The binder covers a patch of strands and loops on the protein GrpE, where nonpolar side chains lie among exposed backbone groups and basic residues. All structures and binding effects here are computed predictions; none has been measured.

Target sequence: MDEDTPEHELGKELAELRDLFQRRLLNDRLQKQMYDELCRQLDQAGEDRVRQILDPVLRQVILVLDRIGAAPRCDDVDSISNELEELLVRQGVNRMACVGAPFTPNLHQAVRVAEVNSAEHDGVVLREVRGGYLHGDRVLRAAEVEVGKFTPAEGGEPCAASS

Starting minibinder, 76 residues: GFLRRTLEELKRARPKSPEERQITAALIYQFEQYIEEFGDDAFDEEFEENEPYAETLEEGLAAFVREAIRFLRRLQ

Here is the predicted structure of the unmutated complex.
């Protein structure tokens, strides 16, 4: 119910009280820290909402890039791929560099485990099956990888491939 | 914890096709690495206490755990 002058005067009094309260809080170091933390949490919640809306779209762009990578190479296809990758980079989405890196369970999804002959390659990403992407410091899509596993031979004889 | 119980179920699974065996081996590897990096209780609150954490469709770790559960159900 909109009302007359008394409610307008109450609104002014509430605004004045808020200004006085805010000044007192801002002069208190602990209260300022709490206020700053609340503002940071509100900003984070807003960024989370935007990521919730945008990340599905960005994932679809990544799926298009996957299809382009499976297509025959030509100048037009390469140009389109580069433009889509630039769009992702402008949004803070970067492709992971996986091959040769240690397997990291929150960045990589193992889709194949391959036996390796050397302990040097134990737990190392041998091949990227599908690219992974980071949106800032968060995983947008884990990379699908083939990881190496070394099983030490008990007699010192290397594991022979069966055929 | 939840991760270790799921790992033990994966190890008990009897995959029949070459594809199922490869997927099972990859999932076992993933869970073993995750337990080593983060501990076997890392997901206990997300998967044992309440279902609301399943709503956070996060890529990476949560996705592979959901896929492992779906895979185990198919093997039953």
């Amino acid at each position: 119910m909109d009302e007359d002058t008394p409610e307008h005067e109450l609104g002014k009094e509430l605004a004045e009280l808020r200004d006085l309260f805010q000044r007192r809080l801002l002069n208190d170091r602990l209260q300022k820290q709490m206020y700053d933390e609340l503002c940071r949490q509100l900003d984070q919640a807003g960024e989370d909402r935007v990521r919730q809306i945008l990340d599905p779209v960005l994932r679809q762009v990544i799926l298009v890039l996957d299809r382009i990578g499976a297509a025959p190479r030509c100048d037009d296809v390469d140009s389109i791929s580069n433009e889509l990758e630039e769009l992702l980079v402008r949004q803070g989405v970067n492709r992971m560099a996986c091959v040769g890196a240690p397997f990291t369970p929150n960045l990589h999804q193992a889709v194949r485990v391959a036996e390796v002959n050397s302990a040097e390659h134990d737990g190392v990403v041998l091949r990227e099956v599908r690219g992974g992407y980071l949106h800032g410091d968060r995983v947008l899509r884990a990379a699908e990888v083939e990881v190496g596993k070394f099983t030490p031979a008990e007699g010192g004889e290397p594991c022979a491939a069966s055929s | 914890g939840f991760l270790r119980r799921t790992l033990e179920e994966l190890k008990r699974a009897r995959p029949k096709s070459p594809e199922e065996r490869q997927i099972t081996a990859a999932l076992i590897y993933q869970f073993e690495q995750y337990i080593e990096e983060f501990g076997d209780d890392a997901f206990d609150e997300e998967f044992e206490e309440n279902e609301p954490y399943a709503e956070t469709l996060e890529e990476g770790l949560a996705a592979f755990v959901r896929e492992a559960i779906r895979f185990l159900r198919r093997l039953q």

Each candidate is made from the incumbent, the best design so far, and compared with it. Edits are always to the binder.

## Candidate 1

Q: In binder helix 2, A26 rests on target A110 and V111, and Y29 on target F103, V113 and V147; terminal Q76 has no steady contact. Good or bad for binding: A26L+Y29Q+Q76V?

A: Very bad, by prediction. No reliable pose emerges. Crowding at 26 or losing the ring at 29 could be responsible.

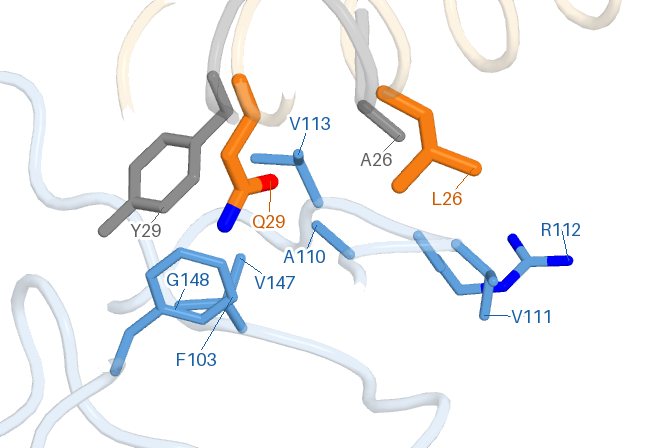
Y29Q+A26L overlaid on the earlier pose near target F103 and V111, with old side chains gray, new ones orange and target residues blue. These views use one predicted model apiece and draw its polar contacts as dashes; the text follows the consensus of the predictions, so the two can differ.

## Candidate 2

Q: Helix 2's Q33 lies against target F103 and P105. In a binder loop, L57 lacks steady contact and E58 grazes target R138. Does Q33L+L57A+E58S raise binding?

A: It doesn't; predicted binding falls sharply. The binder's placement becomes uncertain, leaving the cause unresolved.

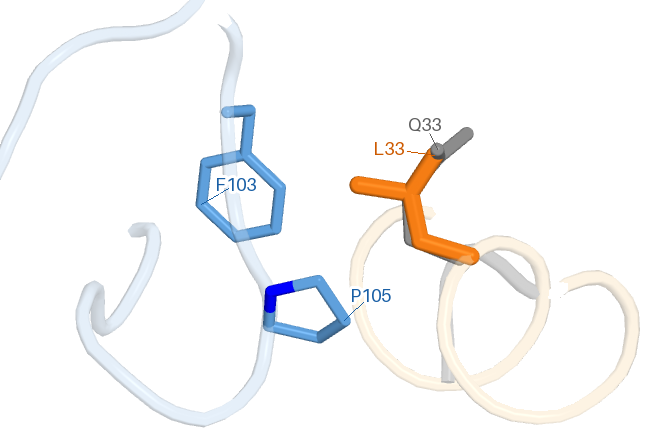
Q33L overlaid on the earlier pose, beside target F103 and P105.

## Candidate 3

Q: Helix 2's Q22 meets target R112, E58 grazes target R138, and E59 forms a salt bridge with target R59. How does Q22E+E58P+E59N affect the bound state?

A: The modelled bound state is stabilised, and this becomes the incumbent. E22 gains a salt bridge to target R112, while P58 and N59 brush target N106 and V139 respectively. The new charge pair may outweigh the lost one, though proline could also help by stiffening the loop.

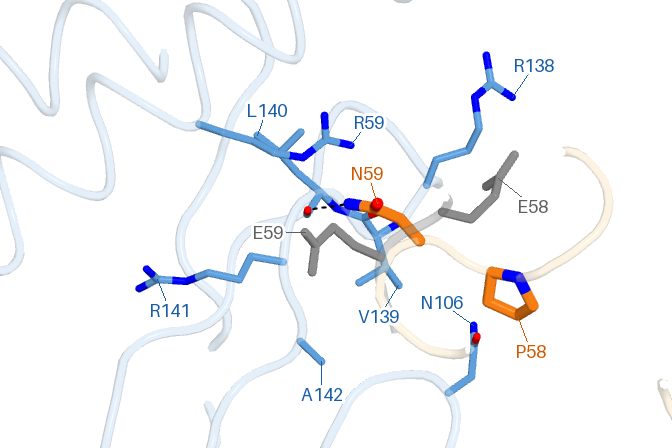
E59N+E58P near target R59, N106, R138 and V139.

## Candidate 4

Q: Along helix 2, E22 pairs with target R112, E32 skims target K149, and Y34 leans on target P105. Is E22P+E32A+Y34Q a good idea for binding?

A: A bad idea; expected binding drops steeply, with no dependable pose. Proline removes the charge and may distort the helix, although the other edits could contribute.

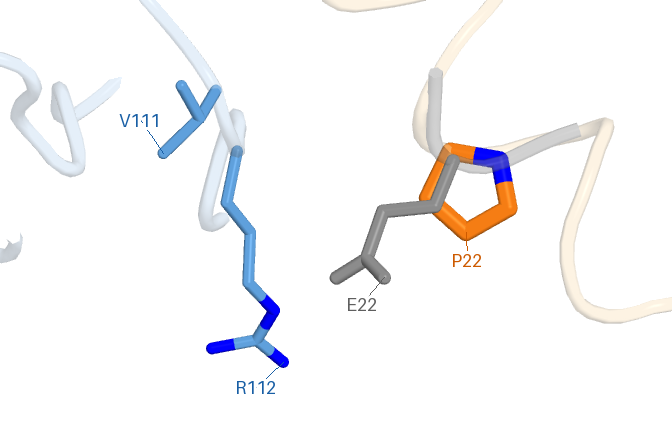
E22P overlaid on the earlier pose, beside target V111 and R112.

## Candidate 5

Q: E32 skims target K149, while Y34 and its helix neighbour E37 touch target P105. Would E32M+Y34H+E37D be preferred over the incumbent?

A: No, the incumbent is predicted to bind far better. The variant has no clear placement; shorter side chains at 34 and 37 might cover target P105 poorly.

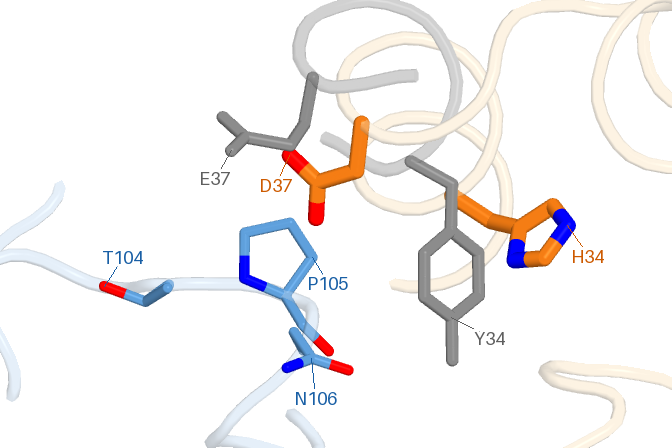
E37D+Y34H overlaid on the earlier pose, near target P105 and N106.

## Candidate 6

Q: Y29 contacts target F103, V113, V147 and K149; Q33 meets target F103 and shares target P105 with Y34. Is Y29W+Q33L+Y34V an upgrade or a downgrade?

A: A large downgrade in computed binding, without a trustworthy pose. Tryptophan may overfill its site, and valine generally suits helices poorly.

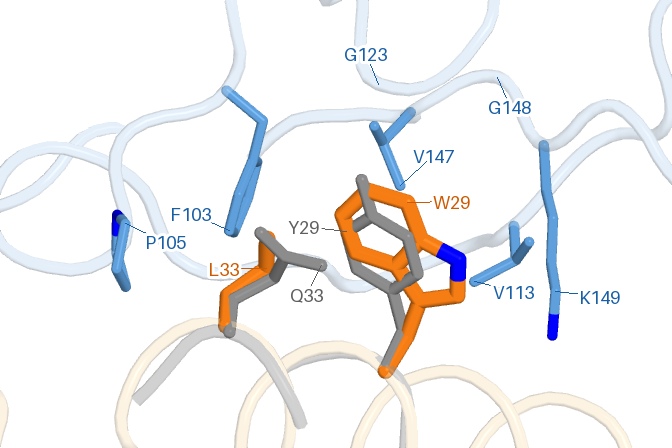
Y29W+Q33L overlaid on the earlier pose, near target F103, P105 and V147.

## Candidate 7

Q: E22 pairs with target R112, E32 skims target K149, and E37 touches target P105. Good or bad for binding: E22D+E32Y+E37R?

A: Bad, by a wide predicted margin, and the pose is unresolved. Aspartate may reach the arginine less easily, and removing two acids may weaken attraction to this basic patch.

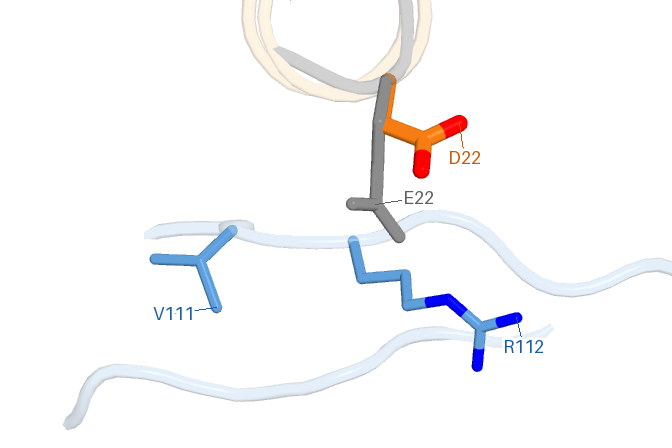
E22D overlaid on the earlier pose, beside target V111 and R112.

## Candidate 8

Q: Helix 2's A25 grazes target V113, Q33 meets target F103 and P105, and Y34 leans on that proline. Say whether A25L+Q33S+Y34M raises binding.

A: It doesn't; predicted binding is roughly flat, and the incumbent stays. The replacements keep those contacts, while binder F38 and L61 settle against target P105 and N106 respectively. Preserved packing may explain the tolerance.

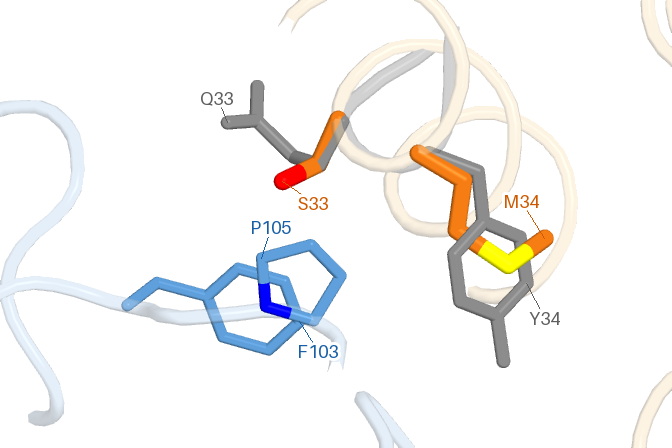
Q33S+Y34M beside target F103 and P105.

## Candidate 9

Q: Helix 2's Q30 touches target F103 and Q109 and hydrogen-bonds to the target backbone at P105, H108 and A110. E32 and N59 brush target K149 and V139 respectively. How does Q30D+E32D+N59M affect the bound state?

A: Its computed stability is about unaltered, so the incumbent stays. Yet the binder sits differently: D30 touches target F21 and L25 and hydrogen-bonds to target Q22, while D32 and M59 lack steady contacts. The tie therefore does not show that aspartate suits the original site.

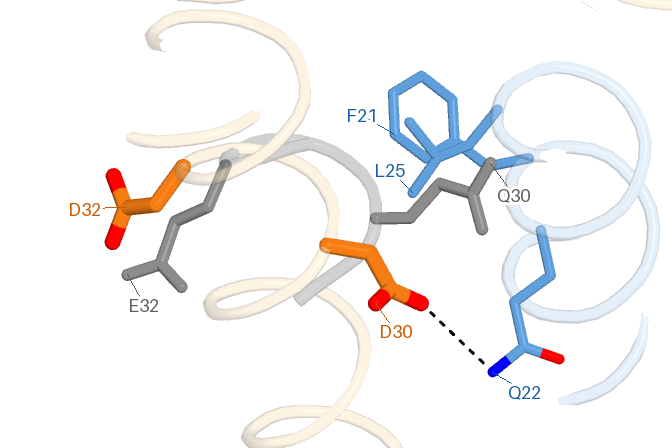
Q30D+E32D near target F21, Q22 and L25, with the old binder overlaid on the new pose.

## Candidate 10

Q: A26 rests on target A110, V111 and R112, and Y29 on target F103, V113, V147 and K149; N59 brushes target V139. Is A26G+Y29A+N59Q a good or bad idea?

A: Neither, really. Predicted binding holds steady and the incumbent remains. The pose changes, with none of the new residues in steady contact, so another binding arrangement probably masks the lost packing.

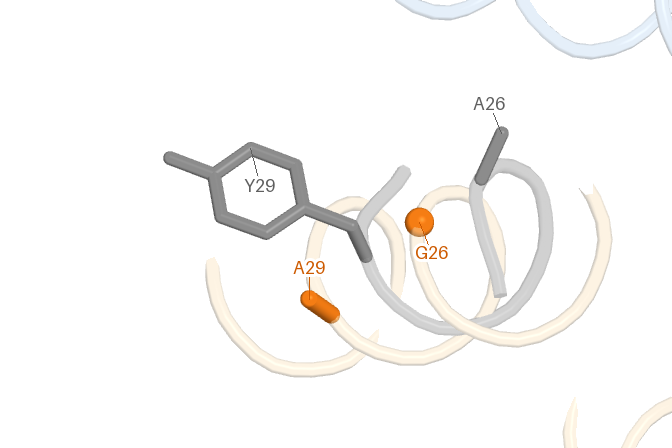
Y29A+A26G, with the old binder overlaid on the new pose and no target residue close enough to draw.

## Candidate 11

Q: P58 and N59 lightly touch target N106 and V139 respectively, and helix 3's F64 meets target Q109. Would P58L+N59E+F64L be preferred for engaging the target?

A: No, the incumbent is expected to bind much better. No convincing pose forms; a looser loop or lost aromatic packing could be the cause.

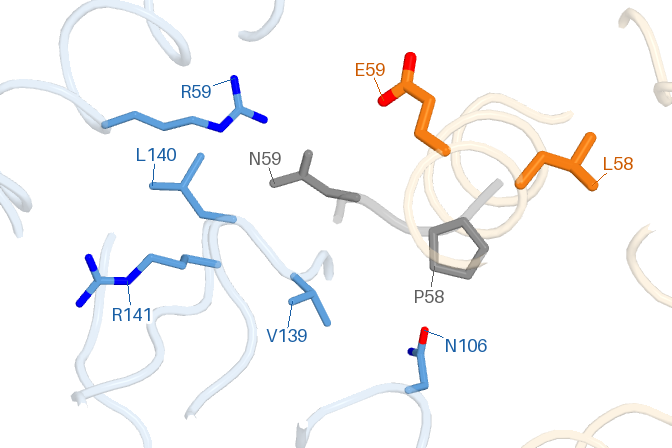
N59E+P58L overlaid on the earlier pose, near target R59, N106 and V139.

## Candidate 12

Q: Helix 2's L27 and loop residue A54 lack steady target contacts, and helix 2's F38 only grazes target N106. Is L27K+F38L+A54D an upgrade or a downgrade?

A: An upgrade in predicted binding, and the new incumbent. None of the replacements steadily touches the target, but Y34 gains a hydrogen bond to the target P105 backbone while F64 leaves target Q109. The benefit seems indirect, perhaps from subtle reseating of helix 2, and no single edit can be credited.

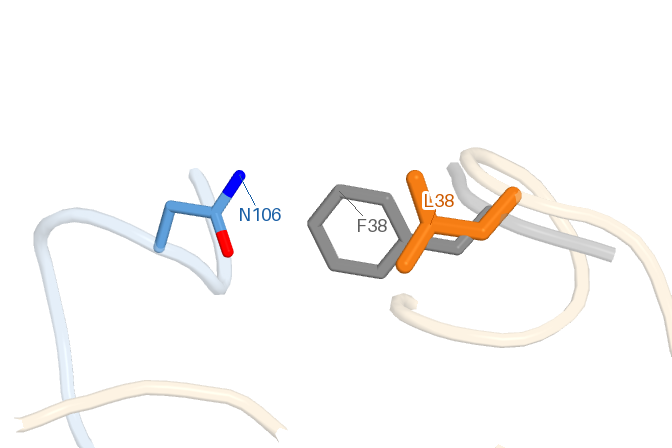
F38L near target N106.

## Candidate 13

Q: E22 pairs with target R112, Q30 bonds to the target backbone, and L57 skims target R59. Good or bad for binding: E22D+Q30F+L57S?

A: Bad; modelled binding is far weaker, with no reliable pose. Phenylalanine cannot supply glutamine's side-chain hydrogen bonds, a plausible cause alongside the shortened acid at 22.

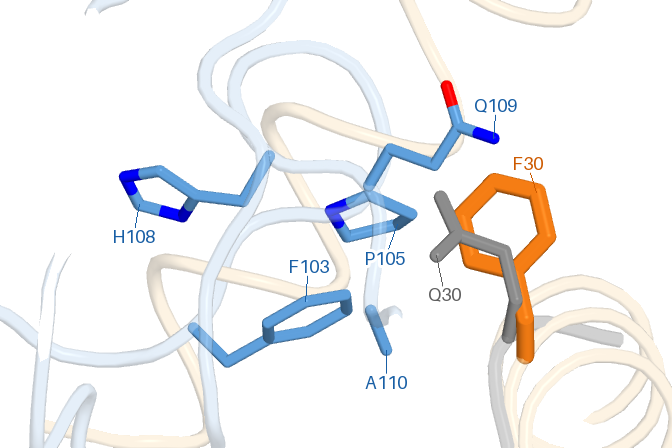
Q30F overlaid on the earlier pose, near target P105, H108 and A110.

## Candidate 14

Q: Y29 covers target F103, V113 and V147, Y34 hydrogen-bonds to target P105, and N59 now rests on target A142. Does Y29F+Y34A+N59E raise binding?

A: It doesn't; it greatly lowers predicted binding. In a shifted pose, F29 keeps the ring's contacts and A26 gains target R112, but E59 disengages and A34 touches target P105 without the hydrogen bond. Those losses may explain the fall, though the missing hydroxyl at 29 could matter too.

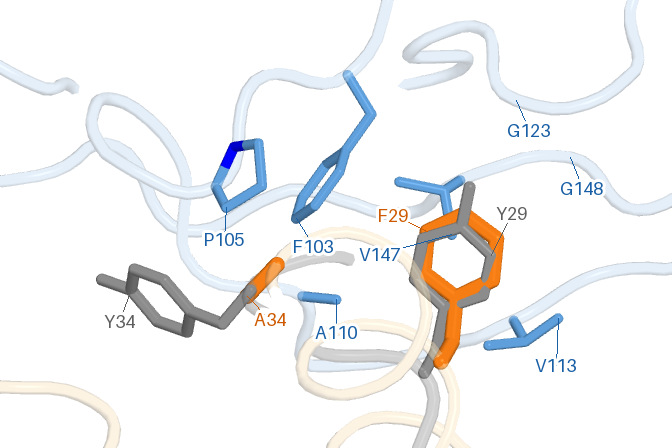
Y29F+Y34A near target F103, P105, V113 and V147.

## Candidate 15

Q: Q30 and Y34 bond to the target backbone, and E37 touches target P105. How does Q30F+Y34W+E37R affect the bound state?

A: It is strongly destabilised in the prediction, and the placement is uncertain. Bulkier rings probably crowd the target loop while sacrificing hydrogen bonds.

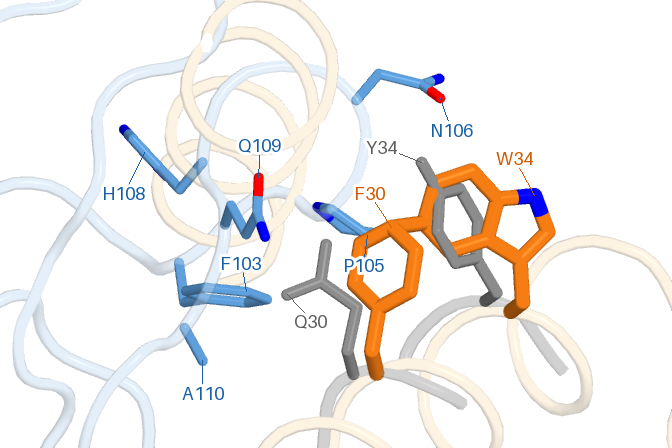
Q30F+Y34W overlaid on the earlier pose, near target F103, P105 and H108.

## Candidate 16

Q: A26 sits against target A110 and V111, while Q30 and Y34 hold the target backbone. Is A26L+Q30W+Y34F a good idea for binding?

A: A bad idea; expected binding plunges, leaving no clear pose. Losing both the amide and the hydroxyl while adding bulk likely spoils a close, polar fit.

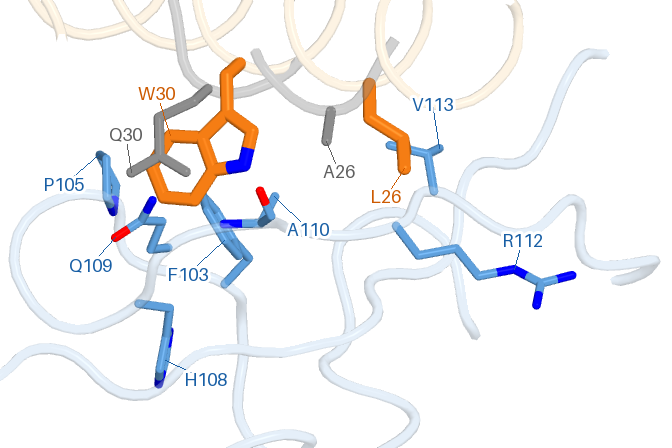
Q30W+A26L overlaid on the earlier pose, near target F103, H108 and A110.

## Candidate 17

Q: Y29 covers target F103, V113 and V147, Q33 meets target F103 and P105, and loop residue Y53 lacks steady contact. Would Y29F+Q33I+Y53H be preferred?

A: No, the incumbent is computed to bind far better. F29 and I33 retain the packing, F29 adds target A110, and A26 adds target R112. However, Q30 loses its bonds to target P105 and H108, and Y34 its bond to target P105. Extra packing apparently cannot compensate.

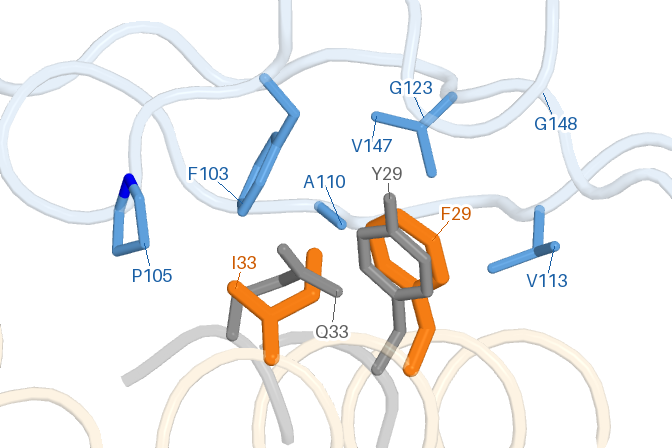
Y29F+Q33I near target F103, P105, A110 and V113.

## What the target wants

Candidate 12 is the overall best, carrying Q22E+L27K+F38L+A54D+E58P+E59N. It is predicted to bind far better than the start, with a confidently modelled interface.

Final sequence: GFLRRTLEELKRARPKSPEEREITAAKIYQFEQYIEELGDDAFDEEFEENEPYDETLPNGLAAFVREAIRFLRRLQ

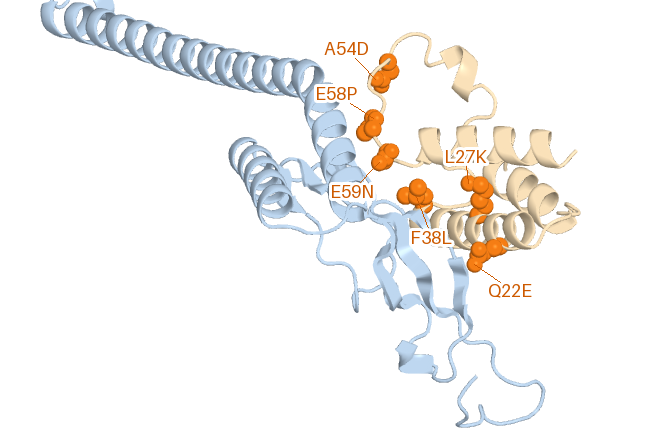
The whole final complex, with the target pale blue, the binder pale orange and side chains that differ from the start as orange spheres.

The predictions favor an interface carried by binder helix 2: glutamate at 22 to pair with target R112, a small alanine at 26 against target A110 and V111, and tyrosine at 29 over target F103, V113 and V147. At 30 they favor glutamine, whose amide can both donate and accept hydrogen bonds with the target backbone. Binder Q33, Y34 and E37 gather around target P105, with Y34 adding a backbone bond, although serine at 33 and methionine at 34 are tolerated in one combination. Outside the helix, N59 rests on target A142.

Because the edits come in groups, these preferences are inferences. The predictions argue against proline or a shorter acid at 22, extra bulk at 26, aromatic rings at 30, and leucine or isoleucine at 33. Above all, they favor keeping the hydrogen bonds to the target backbone over trading them for more nonpolar contact.